The starting design was a nanobody that sat across a patch of helix and strand on the transcriptional regulator MraZ from Planctomycetota, with all three CDRs in contact. Every structure and every change in binding described here was predicted by computation, and none was measured.

Target sequence: MLLTGKYFRSLDDKGRTPLPKPLRDALGHPDRGLLYLAPGSDGSLTAYPEDTFATFADQLAQRSPTQQDVRDFGRLFYAQVQPVEIDRQGRIRIPSDLVQLAQLTKEIVLLGVRDHLEIWNVSRWENYLAEKSLRFDQIAENAFKNPLKEVNRSPDEVDVRPTQPR

Starting nanobody, numbered sequentially rather than by an antibody scheme: QVQLVESGGALVQPGGSLRLSCAASGFNLAFHGLRWYRQAPGKEREWVAGIYPVRGVTKYEDSVKGRFTISRDDARNTVYLQMNSLKPEDTAVYYCAKRDSKGSDFNAFYWGQGTQVTVSS

Structure prediction before any mutation:
Amino acid sequence: MLLTGKYFRSLDDKGRTPLPKPLRDALGHPDRGLLYLAPGSDGSLTAYPEDTFATFADQLAQRSPTQQDVRDFGRLFYAQVQPVEIDRQGRIRIPSDLVQLAQLTKEIVLLGVRDHLEIWNVSRWENYLAEKSLRFDQIAENAFKNPLKEVNRSPDEVDVRPTQPR
Amino acid sequence: QVQLVESGGALVQPGGSLRLSCAASGFNLAFHGLRWYRQAPGKEREWVAGIYPVRGVTKYEDSVKGRFTISRDDARNTVYLQMNSLKPEDTAVYYCAKRDSKGSDFNAFYWGQGTQVTVSS
Repeated sequence: MLLTGKYFRSLDDKGRTPLPKPLRDALGHPDRGLLYLAPGSDGSLTAYPEDTFATFADQLAQRSPTQQDVRDFGRLFYAQVQPVEIDRQGRIRIPSDLVQLAQLTKEIVLLGVRDHLEIWNVSRWENYLAEKSLRFDQIAENAFKNPLKEVNRSPDEVDVRPTQPR
Repeated sequence: QVQLVESGGALVQPGGSLRLSCAASGFNLAFHGLRWYRQAPGKEREWVAGIYPVRGVTKYEDSVKGRFTISRDDARNTVYLQMNSLKPEDTAVYYCAKRDSKGSDFNAFYWGQGTQVTVSS
């Protein structure tokens, strides 16, 4: 499964929005009719397909419950996770508490992000883009920095050039 | 290691009831969905029911809706399928299934060995 693209959509007065056909096709069909909605980063919502949700839940469950940050995140996340069905018209209904949390309006943006979807207020997404677009090259470089080999070198040496295994 | 062990299959008369069990190990049932499938002789394996994490969402194939009930016991890491008003058409090997969350294939499943249900007139 590969979820990609940016899709502007309308949210109706019942909180429903149609999933774009490319996303519906990538999610598969009737035995995968659940998405798990949760608070995302930056004030968005995240929608996890079943497989992605299970993988995330496994990774979180493997972390030590004695770490306060792990317990705090688990409480805040799982208390707000809500399963939603994809109806026969290809729509999902976003629960009103999540609509309020993400400040969703009648216009929203759906993003495919490899293995999950994000749901944004349009204005907040545009602000995110305006802030981050100027730094995209640096953000991309930082995202691929580790596990790059780091050598003992002076501060004048830059953080580039891992050796590649053959 | 993920393991799924079905039990409770039997021979019953039409109109009878059975409860199937799926004992799971190697993962936390509270965070993973489990599904029941069945395969009648000479037919493809078909989905019957599913129970999913968070709020106990259950889903049923149309022909069993109202007759079958899926449930779980998190303390025993076990999923049940209560089958009521059984019909000869329900005769099949019943399988418990878990999606392989580590695979890239959405259709990859771990399967149990199956349990035979026979509804004989």

CDR2 supplied a largely hydrophobic contact, with Tyr52, Pro53, Val54, Arg55 and Val57 spread over target Leu34, Tyr36, Phe53 and the stretch from Val81 to Pro83. In CDR1, Phe31 and His32 lay along the target helix bearing Ala54, Ala57, Asp58 and Ala61, while Arg35 formed a salt bridge with target Glu50. CDR3 paired Arg99 with target Asp51 and placed Ser101 and Phe106 nearby.

Trial 1, R35L, gave a predicted loss of binding. Binder Arg35 had neutralized target Glu50, and with leucine there the nanobody could not be placed with confidence. A shorter, uncharged side chain presumably left that carboxylate without a partner.

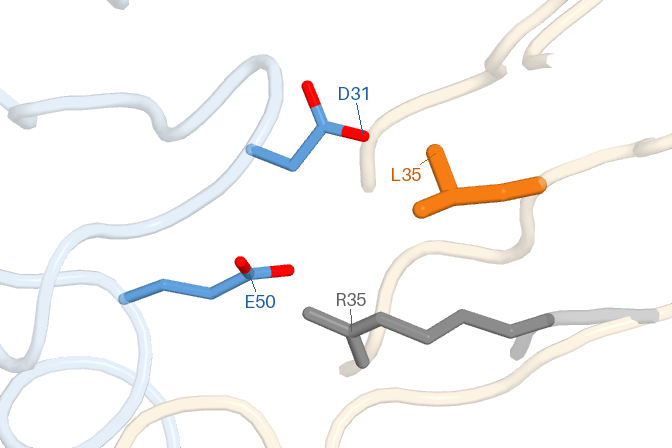
R35L is shown near target Asp31 and Glu50, with the old side chain in gray, the new one in orange and target residues in blue. Dashes in these pictures mark polar contacts in a single prediction; the text follows the consensus of the predictions, so the two can differ.

Trial 2 combined P53L/R99Y and was predicted to diminish binding. Binder Pro53 had rested against target Tyr36 and Phe53, and binder Arg99 had bridged to target Asp51 despite the like charge of target Arg32 close by. The variant had no reliable pose. Loosening CDR2 or removing the salt bridge could each have been responsible.

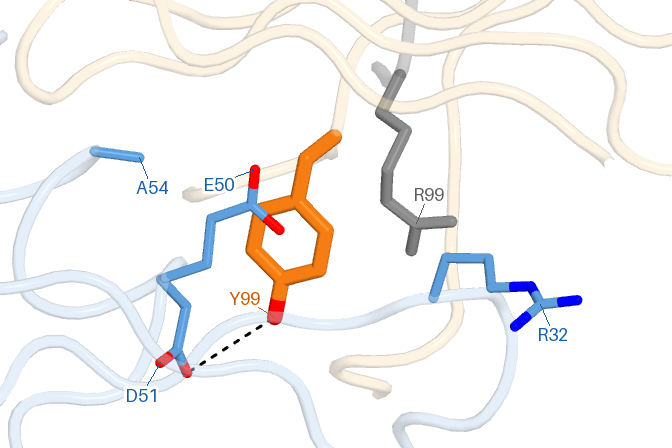
R99Y is shown with target Arg32, Glu50, Asp51 and Ala54.

In trial 3, Y52V brought a predicted loss. The ring of binder Tyr52 had lain against target Leu34 and Glu50. Valine was probably too short to span them, though the modelled complex was too uncertain to confirm this.

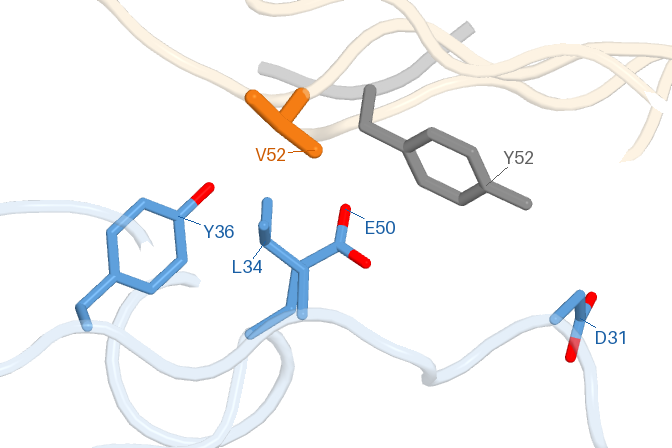
Y52V appears beside target Asp31, Leu34, Tyr36 and Glu50.

Trial 4 tried Y52R, which was predicted to diminish binding, so the starting design remained the best design so far. Arginine had the length that valine lacked and might have paired with target Glu50, yet no dependable pose emerged. That suggested the site needed the flat ring, and perhaps its hydroxyl, more than reach or charge.

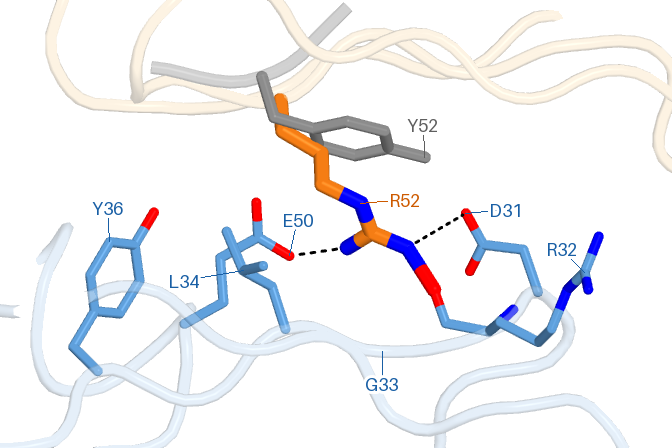
Y52R is drawn among target Asp31, Arg32, Gly33, Leu34, Tyr36 and Glu50.

Trial 5, F106P/F109Y, produced a large predicted gain and became the best design so far, with both mutations carried forward. Binder Phe106 had contacted target Met1 and Asp51, whereas the proline only grazed target Ala26, Leu27 and Gly28. Binder Phe109 had no steady partner, and the tyrosine just reached target Pro30. Such light contacts hardly explained the size of the gain. Proline may have held CDR3 in a more suitable shape, and the new hydroxyl may have suited the polar target loop around Asp31, but neither mutation was tested alone.

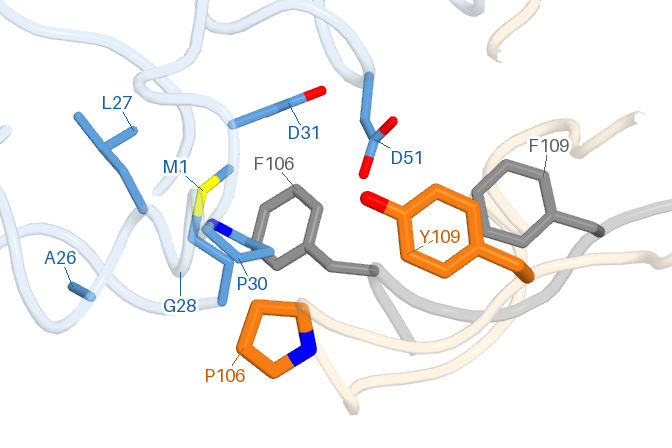
F106P/F109Y is shown with target Met1, Ala26, Leu27, Gly28, Pro30, Asp31 and Asp51.

With L34M in trial 6, predicted binding stayed about the same, and the mutation was not kept. Neither side chain at binder position 34 made steady contact with the target, consistent with a conservative swap that left the interface alone.

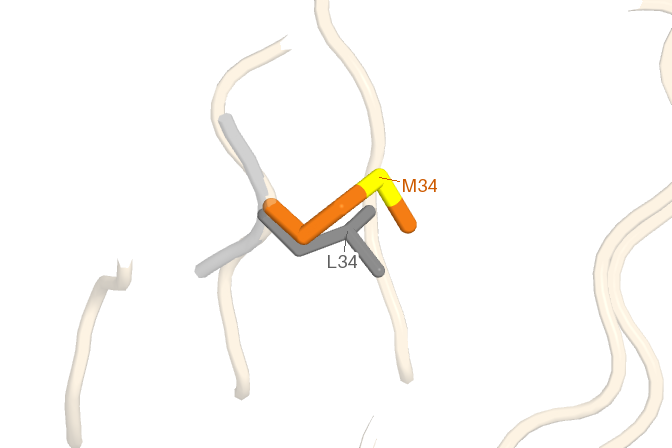
L34M is shown in the binder, with no target residue near enough to draw.

Trial 7 paired G33R/V57Q, and the result was a large predicted loss. Binder Gly33 had lightly touched target Glu50, and binder Val57 had covered target Leu34 and Pro83. The variant could not be positioned reliably. There may have been no room for arginine where glycine had been, or glutamine may have been too polar for that hydrophobic surface.

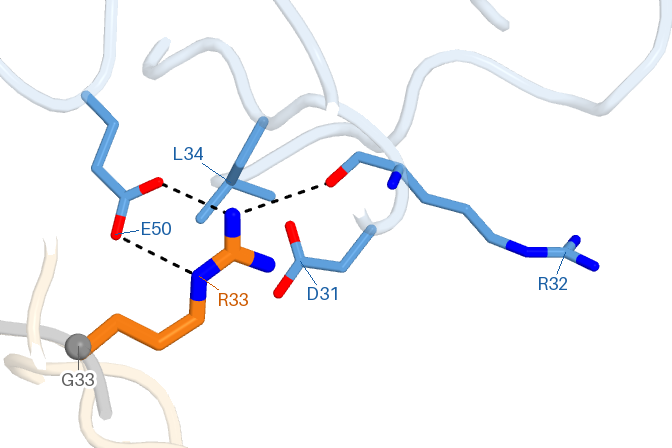
G33R appears with target Asp31, Arg32, Leu34 and Glu50.

In trial 8, V54L/R55H was predicted to diminish binding sharply. Binder Val54 had nestled among target Tyr36, Phe53, Val81 and Pro83, but leucine retained only the aromatic partners. Binder His55 kept target Pro83 and lost the contact arginine had made with target Gln82. The changes spread further: binder Tyr52 gave up target Asp31 and Glu50 for the backbone of target Arg32, binder Trp47 came against that same arginine, and binder Arg99 lost its packing with target Asp51. A poorer fit in CDR2 seemed to have disturbed the wider interface.

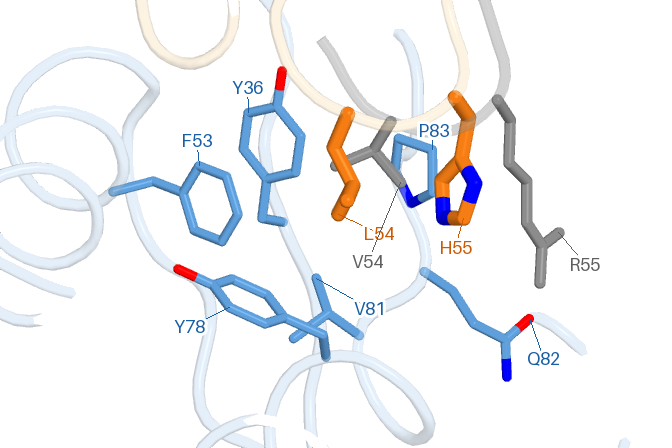
V54L/R55H is drawn against target Tyr36, Phe53, Tyr78, Val81, Gln82 and Pro83.

Trial 9, V57Y, left predicted binding essentially unchanged and was set aside. Tyrosine preserved the valine's contacts with target Leu34 and Pro83 and added a hydrogen bond to target Glu85, while binder Arg55 lost its contact with target Pro83. These changes may have cancelled, and a hydrogen bond that competes with water often adds little.

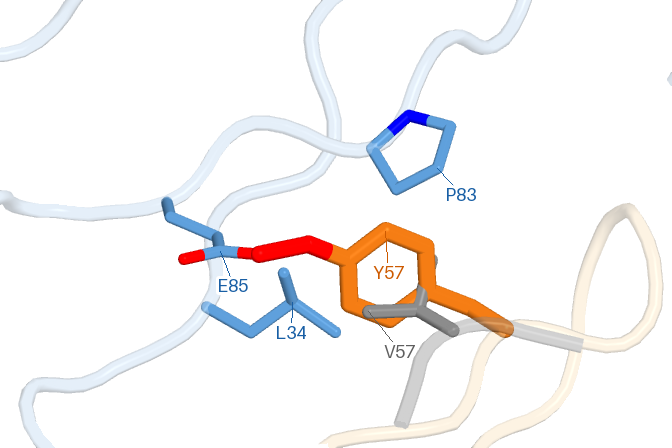
V57Y is shown beside target Leu34, Pro83 and Glu85.

For P53M/R55I, in trial 10, the prediction was a large loss. Binder Pro53 had lain against target Tyr36 and Phe53, with a backbone hydrogen bond to the tyrosine, and binder Arg55 had stretched along target Gln82 and Pro83. No trustworthy pose remained. As in trial 2, losing the proline's hold on the loop was a plausible cause, but the accompanying mutation could equally have mattered.

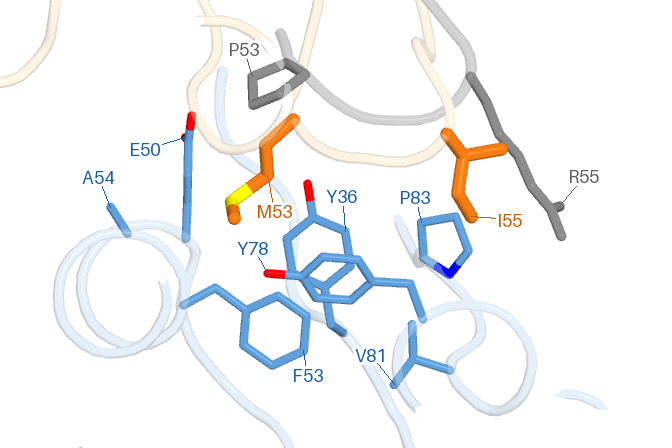
P53M/R55I appears with target Tyr36, Glu50, Phe53, Ala54, Tyr78, Val81 and Pro83.

Trial 11 introduced S101A, which made no appreciable difference to predicted binding, so serine stayed. Both side chains touched target Asp51, suggesting that the hydroxyl of binder Ser101 contributed little.

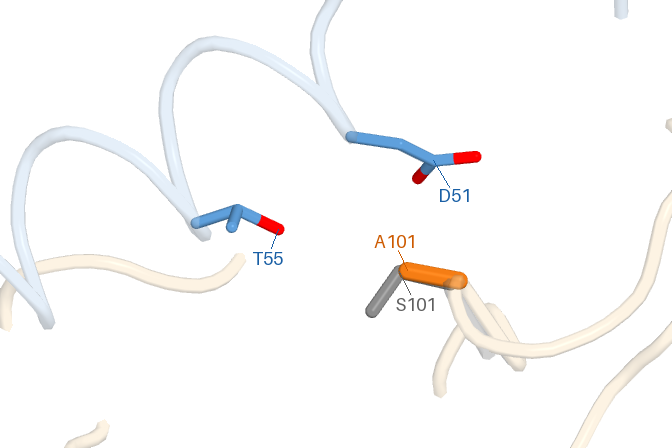
S101A is shown near target Asp51 and Thr55.

Trial 12 placed Y52R in the F106P/F109Y background, where it gave a large predicted loss. Here binder Tyr52 had been hydrogen bonded to target Asp31 as well as lying against target Leu34 and Glu50, and arginine again left the pose uncertain. Tyrosine apparently served the nonpolar and acidic parts of this site together, which neither replacement managed.

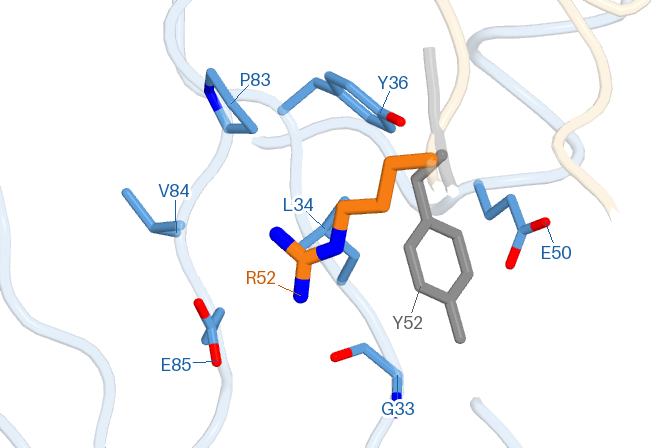
Y52R, overlaid on the earlier design's pose, is shown with target Gly33, Leu34, Tyr36, Glu50 and Pro83 to Glu85.

In trial 13, G103S was predicted to boost binding, and it joined F106P/F109Y in the best design so far. Binder position 103 had no steady target contact before or after, so the contacts offered no explanation. Serine allows fewer backbone conformations than glycine and may have steadied CDR3.

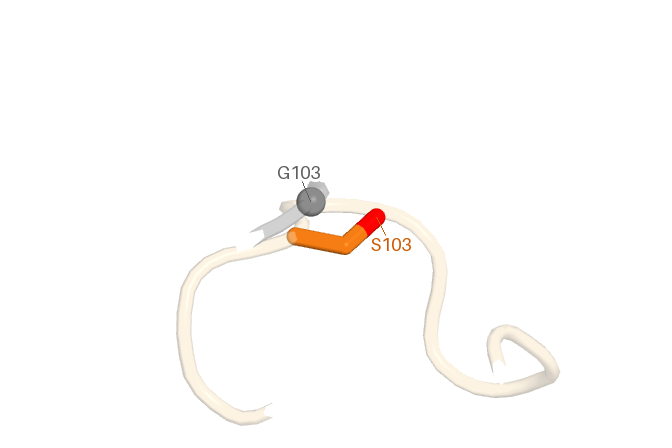
G103S is shown in the binder, with no target residue close enough to include.

Trial 14, S101D, was about neutral for predicted binding and was not retained. Aspartate kept the contact with target Asp51, reached target Ala54 and hydrogen bonded to target Thr55, but it also came near the like charge of target Asp58. The pose shifted, bringing binder Arg99 close to target Arg32 and reshuffling the bonds to target Asp31: binder Tyr37 gained a hydrogen bond, Tyr52 switched to its backbone, Arg35 lost its salt bridge and Lys59 lost its backbone bond. What was added seemed to balance what was surrendered.

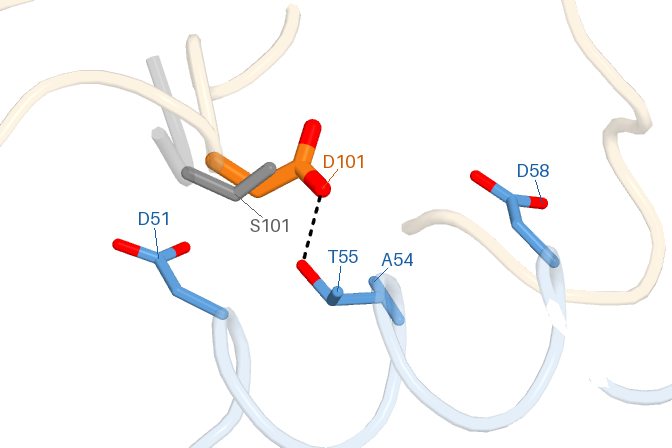
S101D is drawn with target Asp51, Ala54, Thr55 and Asp58.

Trial 15 combined H32Y/V54I and led to a predicted loss. Binder Tyr32 reproduced the histidine's contacts with target Ala54 and Asp58, including the hydrogen bond. Binder Ile54 held target Tyr36, Phe53 and Pro83 but lost target Val81, as leucine had. This pointed to a site sized for valine, although position 54 was never changed alone and a cost from the tyrosine could not be excluded.

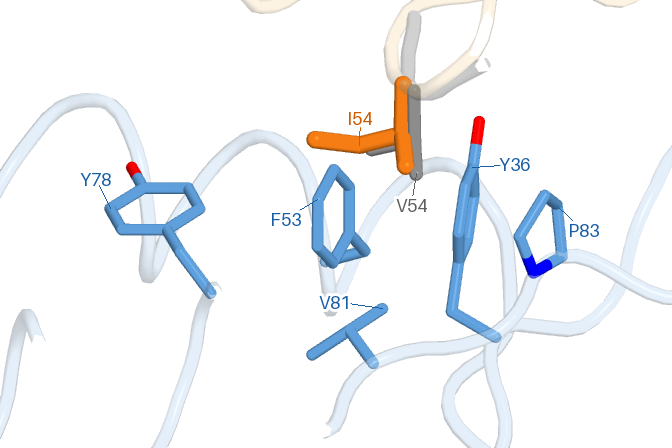
V54I appears among target Tyr36, Phe53, Tyr78, Val81 and Pro83.

In trial 16, L29F yielded a predicted gain and was kept. Neither residue at binder position 29 touched the target steadily, but contacts changed elsewhere. Binder Arg35 gained a hydrogen bond to the backbone of target Asp31 while approaching the like charge of target Arg32, and binder Tyr37 bonded to that same aspartate. Binder Tyr52 and Lys59 lost their earlier hydrogen bonds to it, and binder Asp62 lost a salt bridge with target Arg88. The larger ring may have reseated CDR1, though this mixed exchange did not clearly account for the gain.

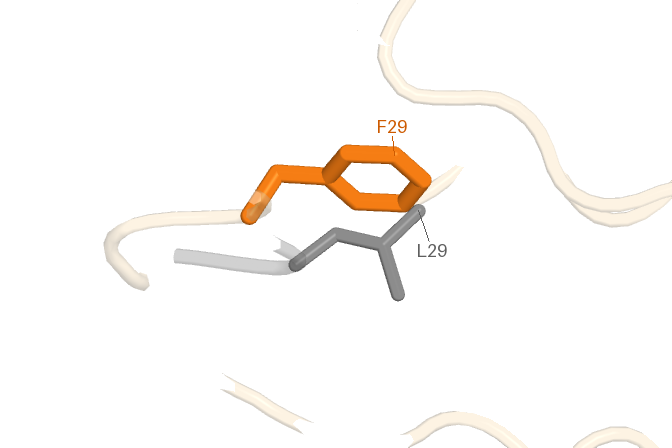
L29F is shown in the binder, with no target residue within drawing range.

The best design overall carried L29F/G103S/F106P/F109Y. It had a confidently modelled interface and showed a large predicted gain over the start.

Final sequence: QVQLVESGGALVQPGGSLRLSCAASGFNFAFHGLRWYRQAPGKEREWVAGIYPVRGVTKYEDSVKGRFTISRDDARNTVYLQMNSLKPEDTAVYYCAKRDSKSSDPNAYYWGQGTQVTVSS

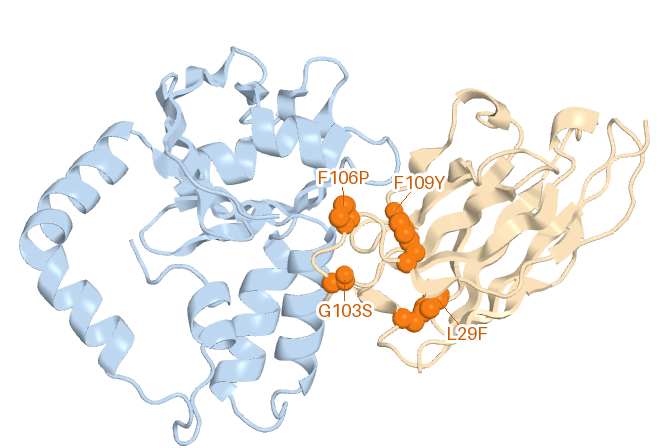
The whole final complex is shown with the target in pale blue, the binder in pale orange and the side chains that differ from the start as orange spheres.

Taken together, the predictions favored a closely fitted CDR2 over the target's hydrophobic patch of Leu34, Tyr36, Phe53, Val81 and Pro83. On the binder, that meant tyrosine at position 52 and, on the weaker evidence of paired mutations, proline at 53, a compact valine at 54 and arginine at 55. Position 57 accepted either valine or tyrosine. Beside this patch, the target's acidic residues were matched by positive charges and hydrogen bond donors. In the final model, binder Arg35 bridged target Asp31 and Glu50, binder Arg99 paired with target Asp51, binder His32 bonded to target Asp58, and binder Tyr37, Tyr52 and Tyr109 converged on target Asp31.

The predicted gains came from around this core, through residues that may have shaped the binder's loops: phenylalanine at 29, serine at 103, and proline at 106 together with tyrosine at 109. Binder position 101 tolerated serine, alanine or aspartate, and extra hydrogen bonds there or at 57 brought no clear benefit. The predictions argued against removing the charge of binder Arg35 or the ring of Tyr52 and, less certainly, against adding bulk at Gly33 or Val54 or replacing Pro53.